# How a Small Helical Binder Meets a CARD8 Surface

## The target and its site

The target is caspase recruitment domain-containing protein 8, isoform X5, from the catfish Silurus asotus; the sequence shown may be one domain of it. Caspase recruitment domains typically work by binding other proteins.

Target sequence: MFIYLSAADFVDKHRDILIQKVSSVMEIADGLLSKEMINDELYSTIRAAATSPEKMRILYTNCLTFRAVKEEYYTILKKKNPHLVDKLENGSSNA

The site joins two stretches of the target. One runs from Ser34 to Asn39 and includes Lys35, the acidic Glu36 and the nonpolar Met37. The other runs from Thr65 to Val69 and centers on the aromatic Phe66. The site therefore offers both charge and grease.

The binder is a minibinder of 63 residues, and its helices 2 and 3 face the site.

Starting binder: SKEEMKRIIDILDSARLRVFRRLLSPLFQRAAGRRSEEIAEVIAYLNGRLEELEEEEAARAAQ

Here is the predicted structure of the unmutated complex.
């Protein structure tokens, strides 16, 4: 049994490596938009950013300040990047 | 209150839930602090309920 990390605590703990490793940022943004967790203005700002790390920083700064949004982000992230999530949950630093 | 909103969400059909979500979205974007966090929680609960209803509707349509 892992130490109980909420989905929100997980995505905060691994902010730097998730910014670096996640390339499916627009798929995540699409999911958040469809669920009304971000608005069209923020979505457009994310889309306009030149690189995946820039898009991810915009997400973390502008919408991933809310626990409920972090939880939805985790759900989408696990669907789109299951191997990365599993790796970080089970052996993030020396595994 | 958040709990009263959850009770309302539990009895609404999918069409009304989509309308309610659209009404909550700008309130979420305009709110601050704890109020905005509570609205985000209500939207997340609503999204979960809507997914359940959509699955039930799809299952009935396939019969």
């Amino acid at each position: 049994m892992f130490i109980y990390l909420s989905a929100a605590d997980f995505v905060d703990k691994h902010r730097d490596i998730l910014i670096q490793k996640v390339s499916s940022v627009m798929e995540i943004a699409d999911g958040l938009l469809s669920k009304e967790m971000i608005n069209d203005e923020l979505y457009s700002t994310i889309r306009a950013a030149a690189t995946s790390p820039e898009k991810m920083r915009i997400l973390y700064t502008n919408c991933l300040t809310f626990r409920a949004v972090k939880e939805e982000y985790y759900t989408i992230l696990k669907k789109k990047n299951p191997h990365l999530v599993d790796k970080l949950e089970n052996g993030s630093s020396n595994a | 209150s958040k709990e009263e909103m959850k009770r309302i969400i539990d009895i609404l059909d999918s069409a009304r839930l989509r309308v309610f979500r659209r009404l909550l979205s700008p309130l979420f974007q305009r709110a601050a602090g704890r109020r905005s966090e509570e609205i985000a929680e209500v939207i997340a609960y609503l999204n979960g309920r809507l997914e359940e209803l959509e699955e039930e509707e799809a299952a009935r349509a396939a019969q």

At the start, binder Phe28 packs against the target's Met37, Phe66 and Val69, while binder Asn47 hydrogen-bonds to the backbone of the target's Lys35. Structures and binding effects alike are computed here, not measured. Each variant changes the working design, which is the best one so far.

## Helix 3 beside Phe66 and Ala68

Q: Binder Ala40, on helix 3, lightly touches the target's Met37, Phe66 and Ala68. What does the mutation Ala40Glu do?

A: The variant is predicted to bind much worse, so the starting binder remains the working design. The model settles on no reliable placement for Glu40, and its contacts can't be read. A likely reason is that a charged side chain is poorly suited to a largely nonpolar patch.

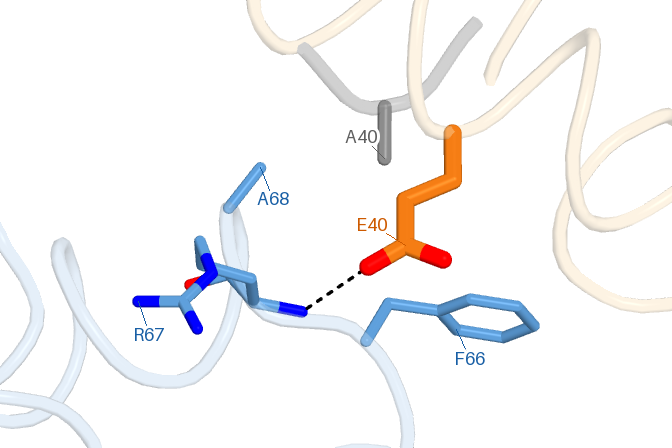
Ala40Glu, with the old side chain in gray, the new one in orange and the target's Phe66, Arg67 and Ala68 in blue. The close-ups each come from a single predicted structure, whose polar contacts are dashed; only those that persist from model to model count as bonds in the text.

Q: Binder Glu37 packs on the target's Phe66 and hydrogen-bonds to the backbone of the target's Arg67. How does Glu37Gln, nearly the same size but uncharged, compare?

A: It is expected to reduce affinity, and Glu37 stays. No dependable contacts are modelled for Gln37. The negative charge may matter here, since the target's Arg67 is positive and close by.

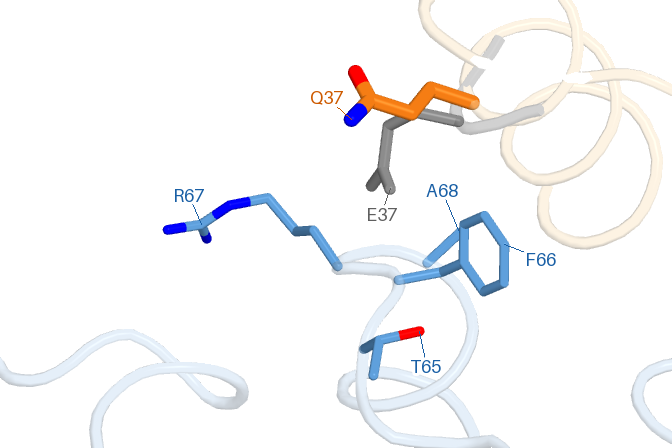
Glu37Gln beside the target's Thr65, Phe66, Arg67 and Ala68.

Q: Binder Ala44 only grazes the target's Ala68. What follows from Ala44Asp?

A: The predicted effect is strongly negative, and the mutation is dropped. Asp44 has no trustworthy modelled position. Perhaps the added charge sits badly beside a small nonpolar residue such as the target's Ala68.

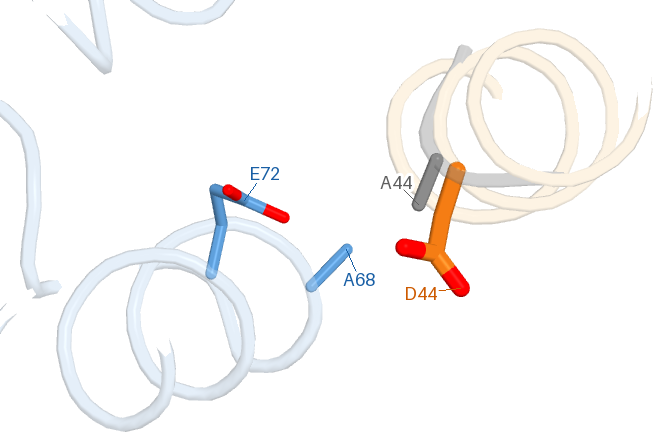
Ala44Asp laid onto the earlier design's pose, with the target's Ala68 and Glu72.

Q: Binder Ser36 packs on the target's Phe66. What does Ser36Ala, which removes the hydroxyl group, change?

A: This variant is predicted to bind better and becomes the working design. Ala36 still packs on the target's Phe66, so the contact persists with a less polar partner. That loss of polarity against an aromatic ring probably helps.

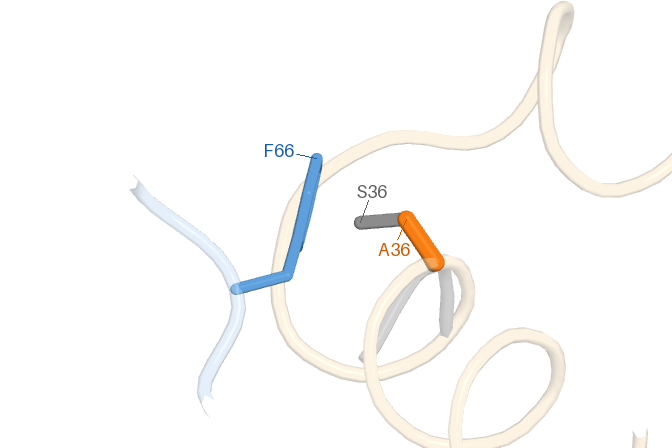
Ser36Ala beside the target's Phe66.

## Phe28 and Glu37 around Phe66

Q: Binder Phe28, on helix 2, packs on the target's Met37, Phe66 and Val69. What does Phe28Asp do to that cluster?

A: It is predicted to impair binding severely, and the working design keeps Phe28. The model gives no firm contacts for Asp28. Replacing a large aromatic ring with a small charged group likely wastes a greasy pocket of target residues.

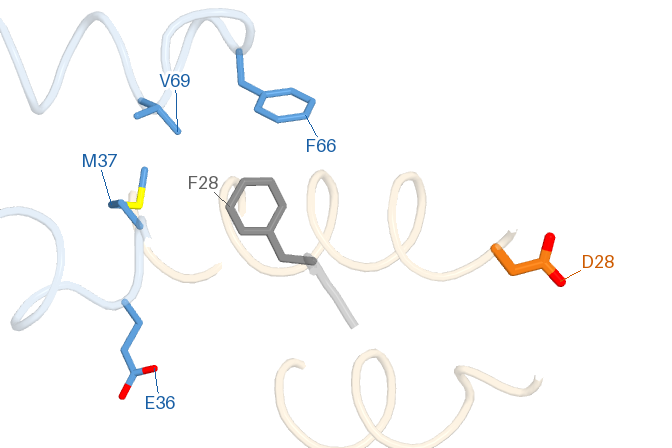
Phe28Asp laid onto the earlier design's pose, with the target's Glu36, Met37, Phe66 and Val69.

Q: Phe28Val keeps the same position nonpolar but makes it smaller. Is the contact with the target's Met37, Phe66 and Val69 a matter of polarity alone?

A: Apparently not: the variant is predicted to bind far worse, and Phe28 is retained. Val28 isn't placed with confidence. Valine has less bulk and no ring, so it may fill too little of the space that phenylalanine occupies.

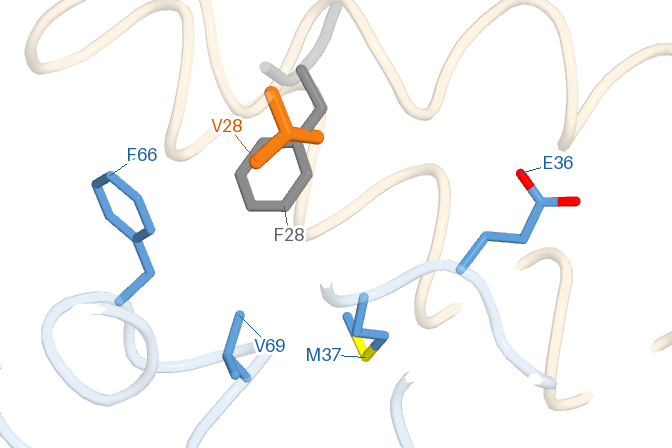
Phe28Val beside the target's Glu36, Met37, Phe66 and Val69.

Q: In the working design, binder Glu37 packs on the target's Phe66 and Arg67 and hydrogen-bonds to the backbone of the target's Arg67 and Ala68. Can an aromatic residue, Glu37Tyr, take its place?

A: Affinity is expected to fall sharply, and the mutation isn't carried forward. Tyr37 has no confident contacts to report. Like glutamine, tyrosine lacks the negative charge, which plausibly suits this spot near the target's Arg67.

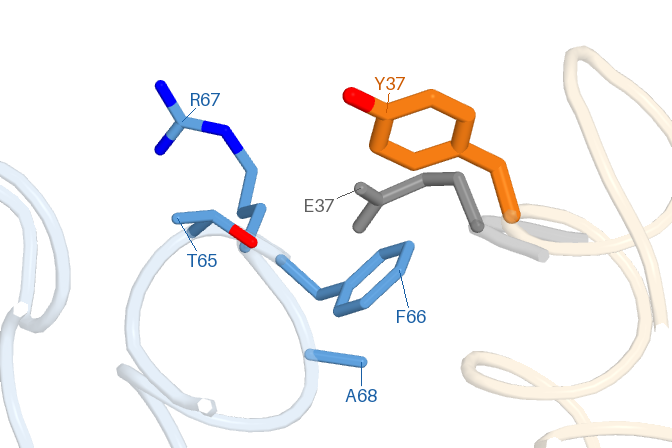
Glu37Tyr beside the target's Thr65, Phe66, Arg67 and Ala68.

## Arg21 and Ala40 at two edges of the site

Q: Binder Arg21, on helix 2, packs on the target's Glu36, and binder Glu41, on helix 3, brushes the target's Ala68. What happens when Arg21Glu and Glu41Arg are made together?

A: The pair is predicted to bind much worse, leaving the working design unchanged. Neither new residue is modelled reliably. Glu21 would put a negative charge near the target's own Glu36, a likely source of repulsion, but the two mutations' shares can't be separated.

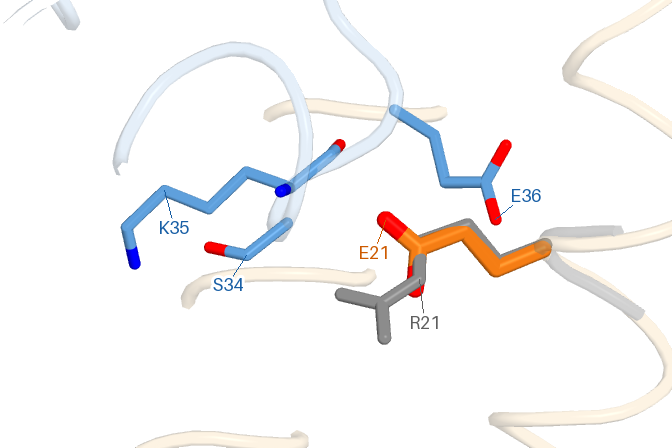
Arg21Glu laid onto the earlier design's pose, with the target's Ser34, Lys35 and Glu36.

Q: Binder Ala40 now lightly touches the target's Met37 and Ala68. What does Ala40Gly, which removes even the methyl group, do?

A: It is predicted to impair binding badly, so Ala40 remains. Yet Gly40 keeps the same light touches, and binder Gln29 gains a hydrogen bond to the backbone of the target's Met37. The contacts don't explain the drop; glycine's tendency to loosen helices is one possibility.

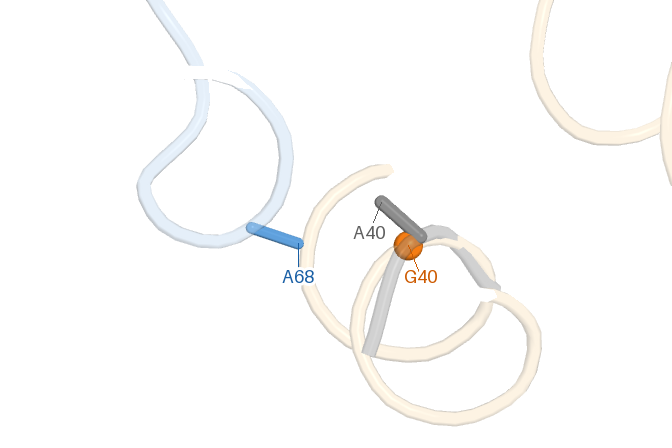
Ala40Gly beside the target's Ala68.

Q: What if the same alanine, with its light touches on the target's Met37 and Ala68, grows instead, through Ala40Leu?

A: The predicted effect is again strongly negative, and the mutation is set aside. Leu40 has no settled contacts. Because leucine is nonpolar, polarity is an unlikely culprit; its branched bulk may simply fit this spot poorly.

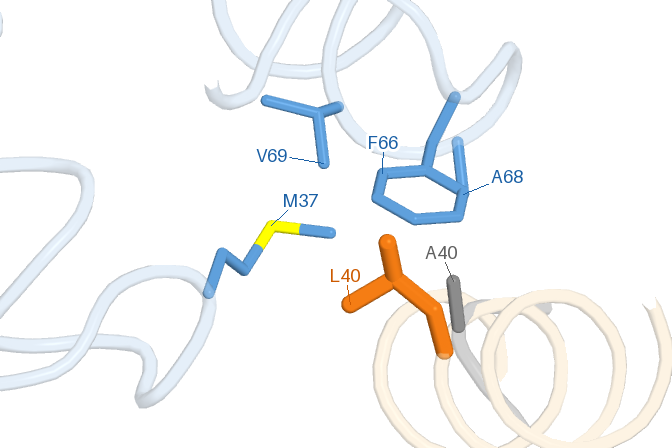
Ala40Leu beside the target's Met37, Phe66, Ala68 and Val69.

## Gln29, Ser25 and Ala36

Q: Binder Gln29, on helix 2, packs on the target's Asn39. How much does Gln29Ala matter?

A: Hardly at all: predicted binding is about the same, and the working design keeps Gln29. Ala29 makes only slight contact with the target's Asn39. The shorter side chain reaches less, but this contact seems to contribute little.

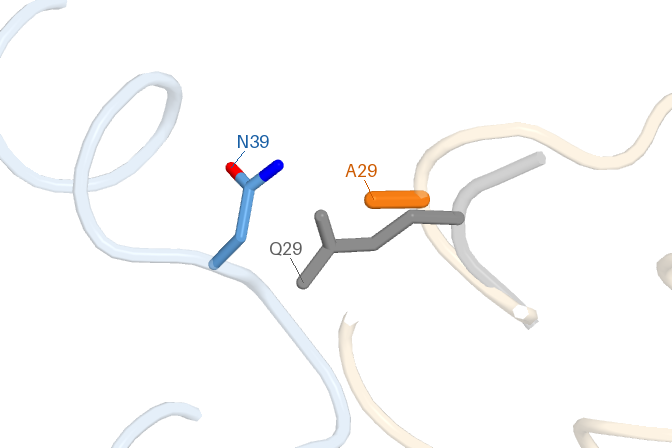
Gln29Ala beside the target's Asn39.

Q: Binder Ser25 packs on and hydrogen-bonds to the target's Glu36, while binder Ala36 packs on the target's Phe66. What do Ser25His and Ala36Tyr do together?

A: Together they are expected to reduce affinity greatly, and neither is kept. Both new side chains lack a confident placement. Tyrosine is far bulkier than alanine and might crowd the target's Phe66, though histidine could be equally to blame.

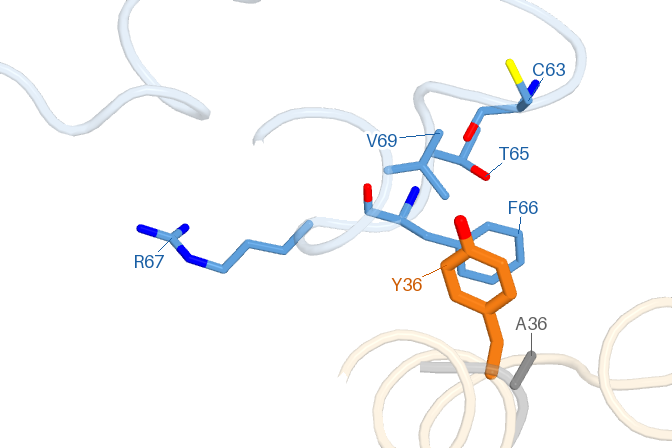
Ala36Tyr laid onto the earlier design's pose, with the target's Cys63, Thr65, Phe66, Arg67 and Val69.

## Arg21 facing Glu36

Q: Binder Arg21 packs on the target's Glu36, its opposite in charge. What does the uncharged replacement Arg21Leu do?

A: Predicted binding barely moves, so the working design stays as it is. Leu21 still packs on the target's Glu36. A side chain long enough to keep that contact may be sufficient here, even without a positive charge.

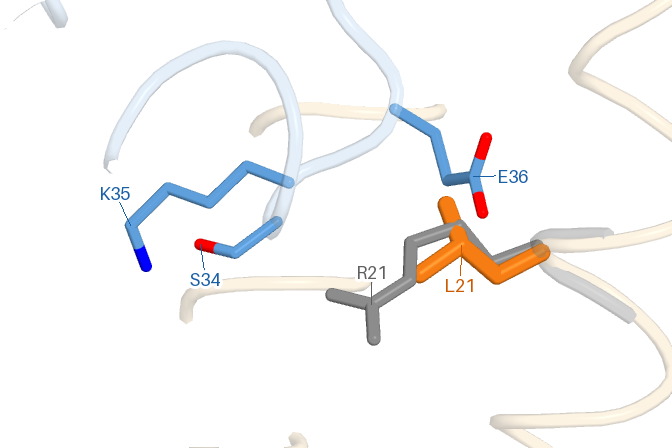
Arg21Leu beside the target's Ser34, Lys35 and Glu36.

Q: And Arg21Tyr, which sets an aromatic ring where arginine packs on the target's Glu36?

A: This variant is predicted to bind far worse and goes no further. Tyr21 can't be placed with confidence. Since leucine is tolerated, lost charge alone is a weak explanation; the rigid ring may be harder to accommodate.

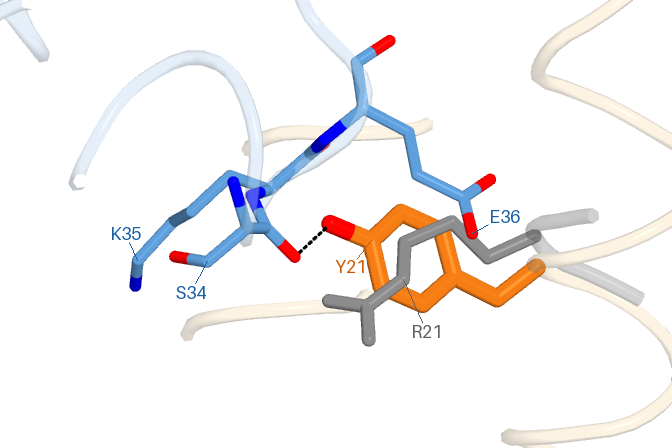
Arg21Tyr beside the target's Ser34, Lys35 and Glu36.

Q: How does Arg21Asp, which exchanges arginine's positive charge for a negative one near the target's Glu36, fare?

A: It is predicted to impair binding markedly, and Arg21 stays in place. The model offers no dependable contacts for Asp21. Repulsion between two negative charges is the likely problem.

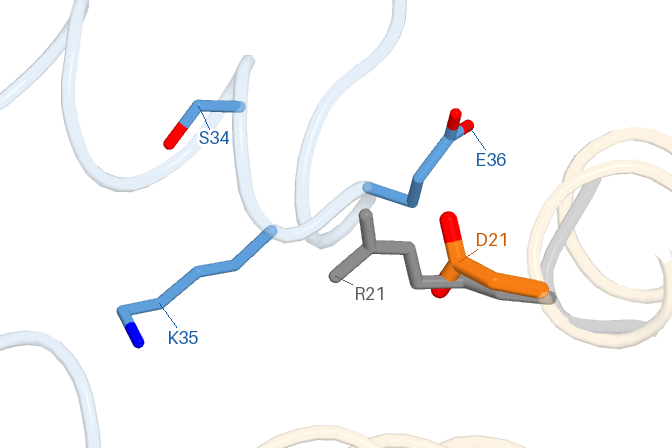
Arg21Asp laid onto the earlier design's pose, with the target's Ser34, Lys35 and Glu36.

## Position 40 and residues away from the target

Q: Binder Ala40 still makes only light contact with the target's Met37 and Ala68. What does Ala40Met, a long, unbranched nonpolar side chain, do?

A: It is predicted to improve binding and enters the working design. Met40 packs on the target's Met37 and Val69. In exchange, binder Ser25 loses its contacts with the target's Glu36, and binder Phe28 no longer packs on the target's Met37. Methionine's flexible, greasy chain probably suits these nonpolar neighbors.

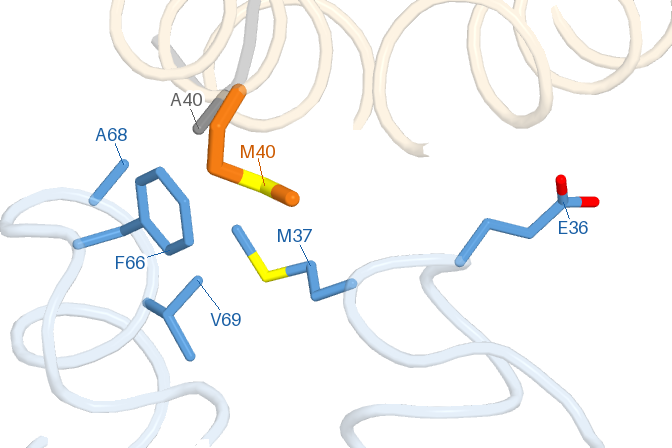
Ala40Met beside the target's Glu36, Met37, Phe66, Ala68 and Val69.

Q: Binder Lys2, on helix 1, and binder Pro26, on helix 2, have no steady contact with the target. Can Lys2Val and Pro26Glu, made together, matter?

A: The pair is expected to enhance affinity, and both mutations are carried forward. Val2 and Glu26 touch the target no more steadily than their predecessors did. The contacts therefore don't explain the gain, nor do they show which mutation supplies it.

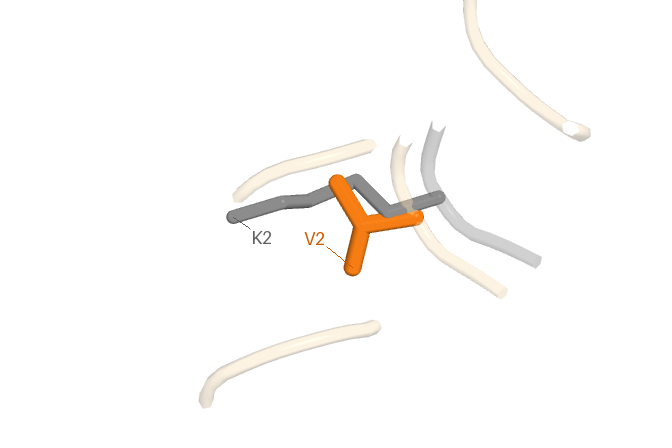
Lys2Val, with no target residue close enough to be drawn.

## The arginines beside Glu36

Q: In the updated working design, binder Arg21 packs on the target's Lys35 and Glu36 and forms a salt bridge with Glu36. What does Arg21Ile do?

A: The variant is predicted to bind much worse, and Arg21 is kept. Ile21 packs on the target's Glu36 alone, without the salt bridge, although binder Ser25 gains a hydrogen bond to that same Glu36. Isoleucine's shorter, branched chain may be a poorer fit than the leucine tolerated earlier in a different background.

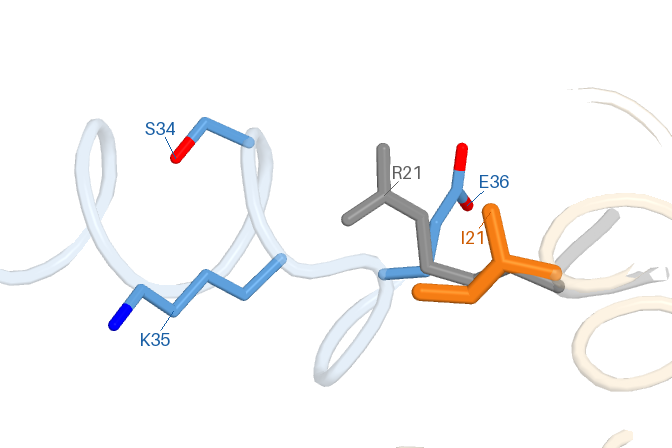
Arg21Ile beside the target's Ser34, Lys35 and Glu36.

Q: Next to it, binder Arg22 also packs on the target's Glu36 and forms a salt bridge with it. What does the shorter, neutral Arg22Asn change?

A: It is predicted to bind worse, so Arg22 remains. Asn22 only skims the target's Glu36. Losing the opposite charge, and with it the salt bridge, is a reasonable explanation.

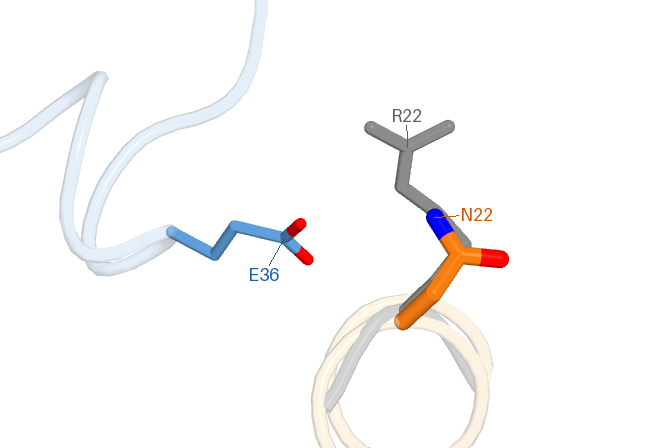
Arg22Asn beside the target's Glu36.

## The final design

The best design carries Ser36Ala, Ala40Met, Lys2Val and Pro26Glu, and is predicted to bind far better than the starting binder.

Final binder: SVEEMKRIIDILDSARLRVFRRLLSELFQRAAGRRAEEIMEVIAYLNGRLEELEEEEAARAAQ

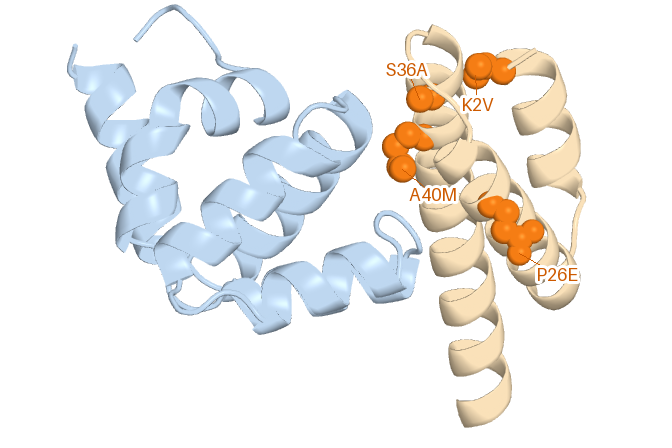
The whole final complex, with the target in pale blue, the binder in pale orange and the side chains that differ from the start as orange spheres.

## What this target wants from a binder

The predictions favor a nonpolar core against the target's Met37, Phe66 and Val69. Position 28 favors a full aromatic phenylalanine; valine and aspartate both fare far worse. Position 36 favors a small, nonpolar alanine against Phe66, while tyrosine there is doubtful, having been tried only alongside another mutation. Position 40 is selective: methionine is favored over alanine, but glycine, leucine and glutamate are not, so being nonpolar isn't enough.

Around the target's acidic Glu36, the predictions favor arginine at positions 21 and 22. Leucine is tolerated at 21 in one background, but tyrosine, isoleucine and aspartate are not, and the glutamate variant, though paired with another mutation, points the same way. Negative charge here is best avoided.

Position 37 favors glutamate over glutamine or tyrosine, perhaps for its charge near the target's Arg67. Position 44 is better left as alanine than made aspartate. Gln29 appears replaceable by alanine. Asn47 keeps its hydrogen bond to the backbone of the target's Lys35 in the final model, but its importance is untested. Finally, the paired changes at positions 2 and 26 are a reminder that a predicted gain can arise away from the interface, for reasons the contacts don't reveal.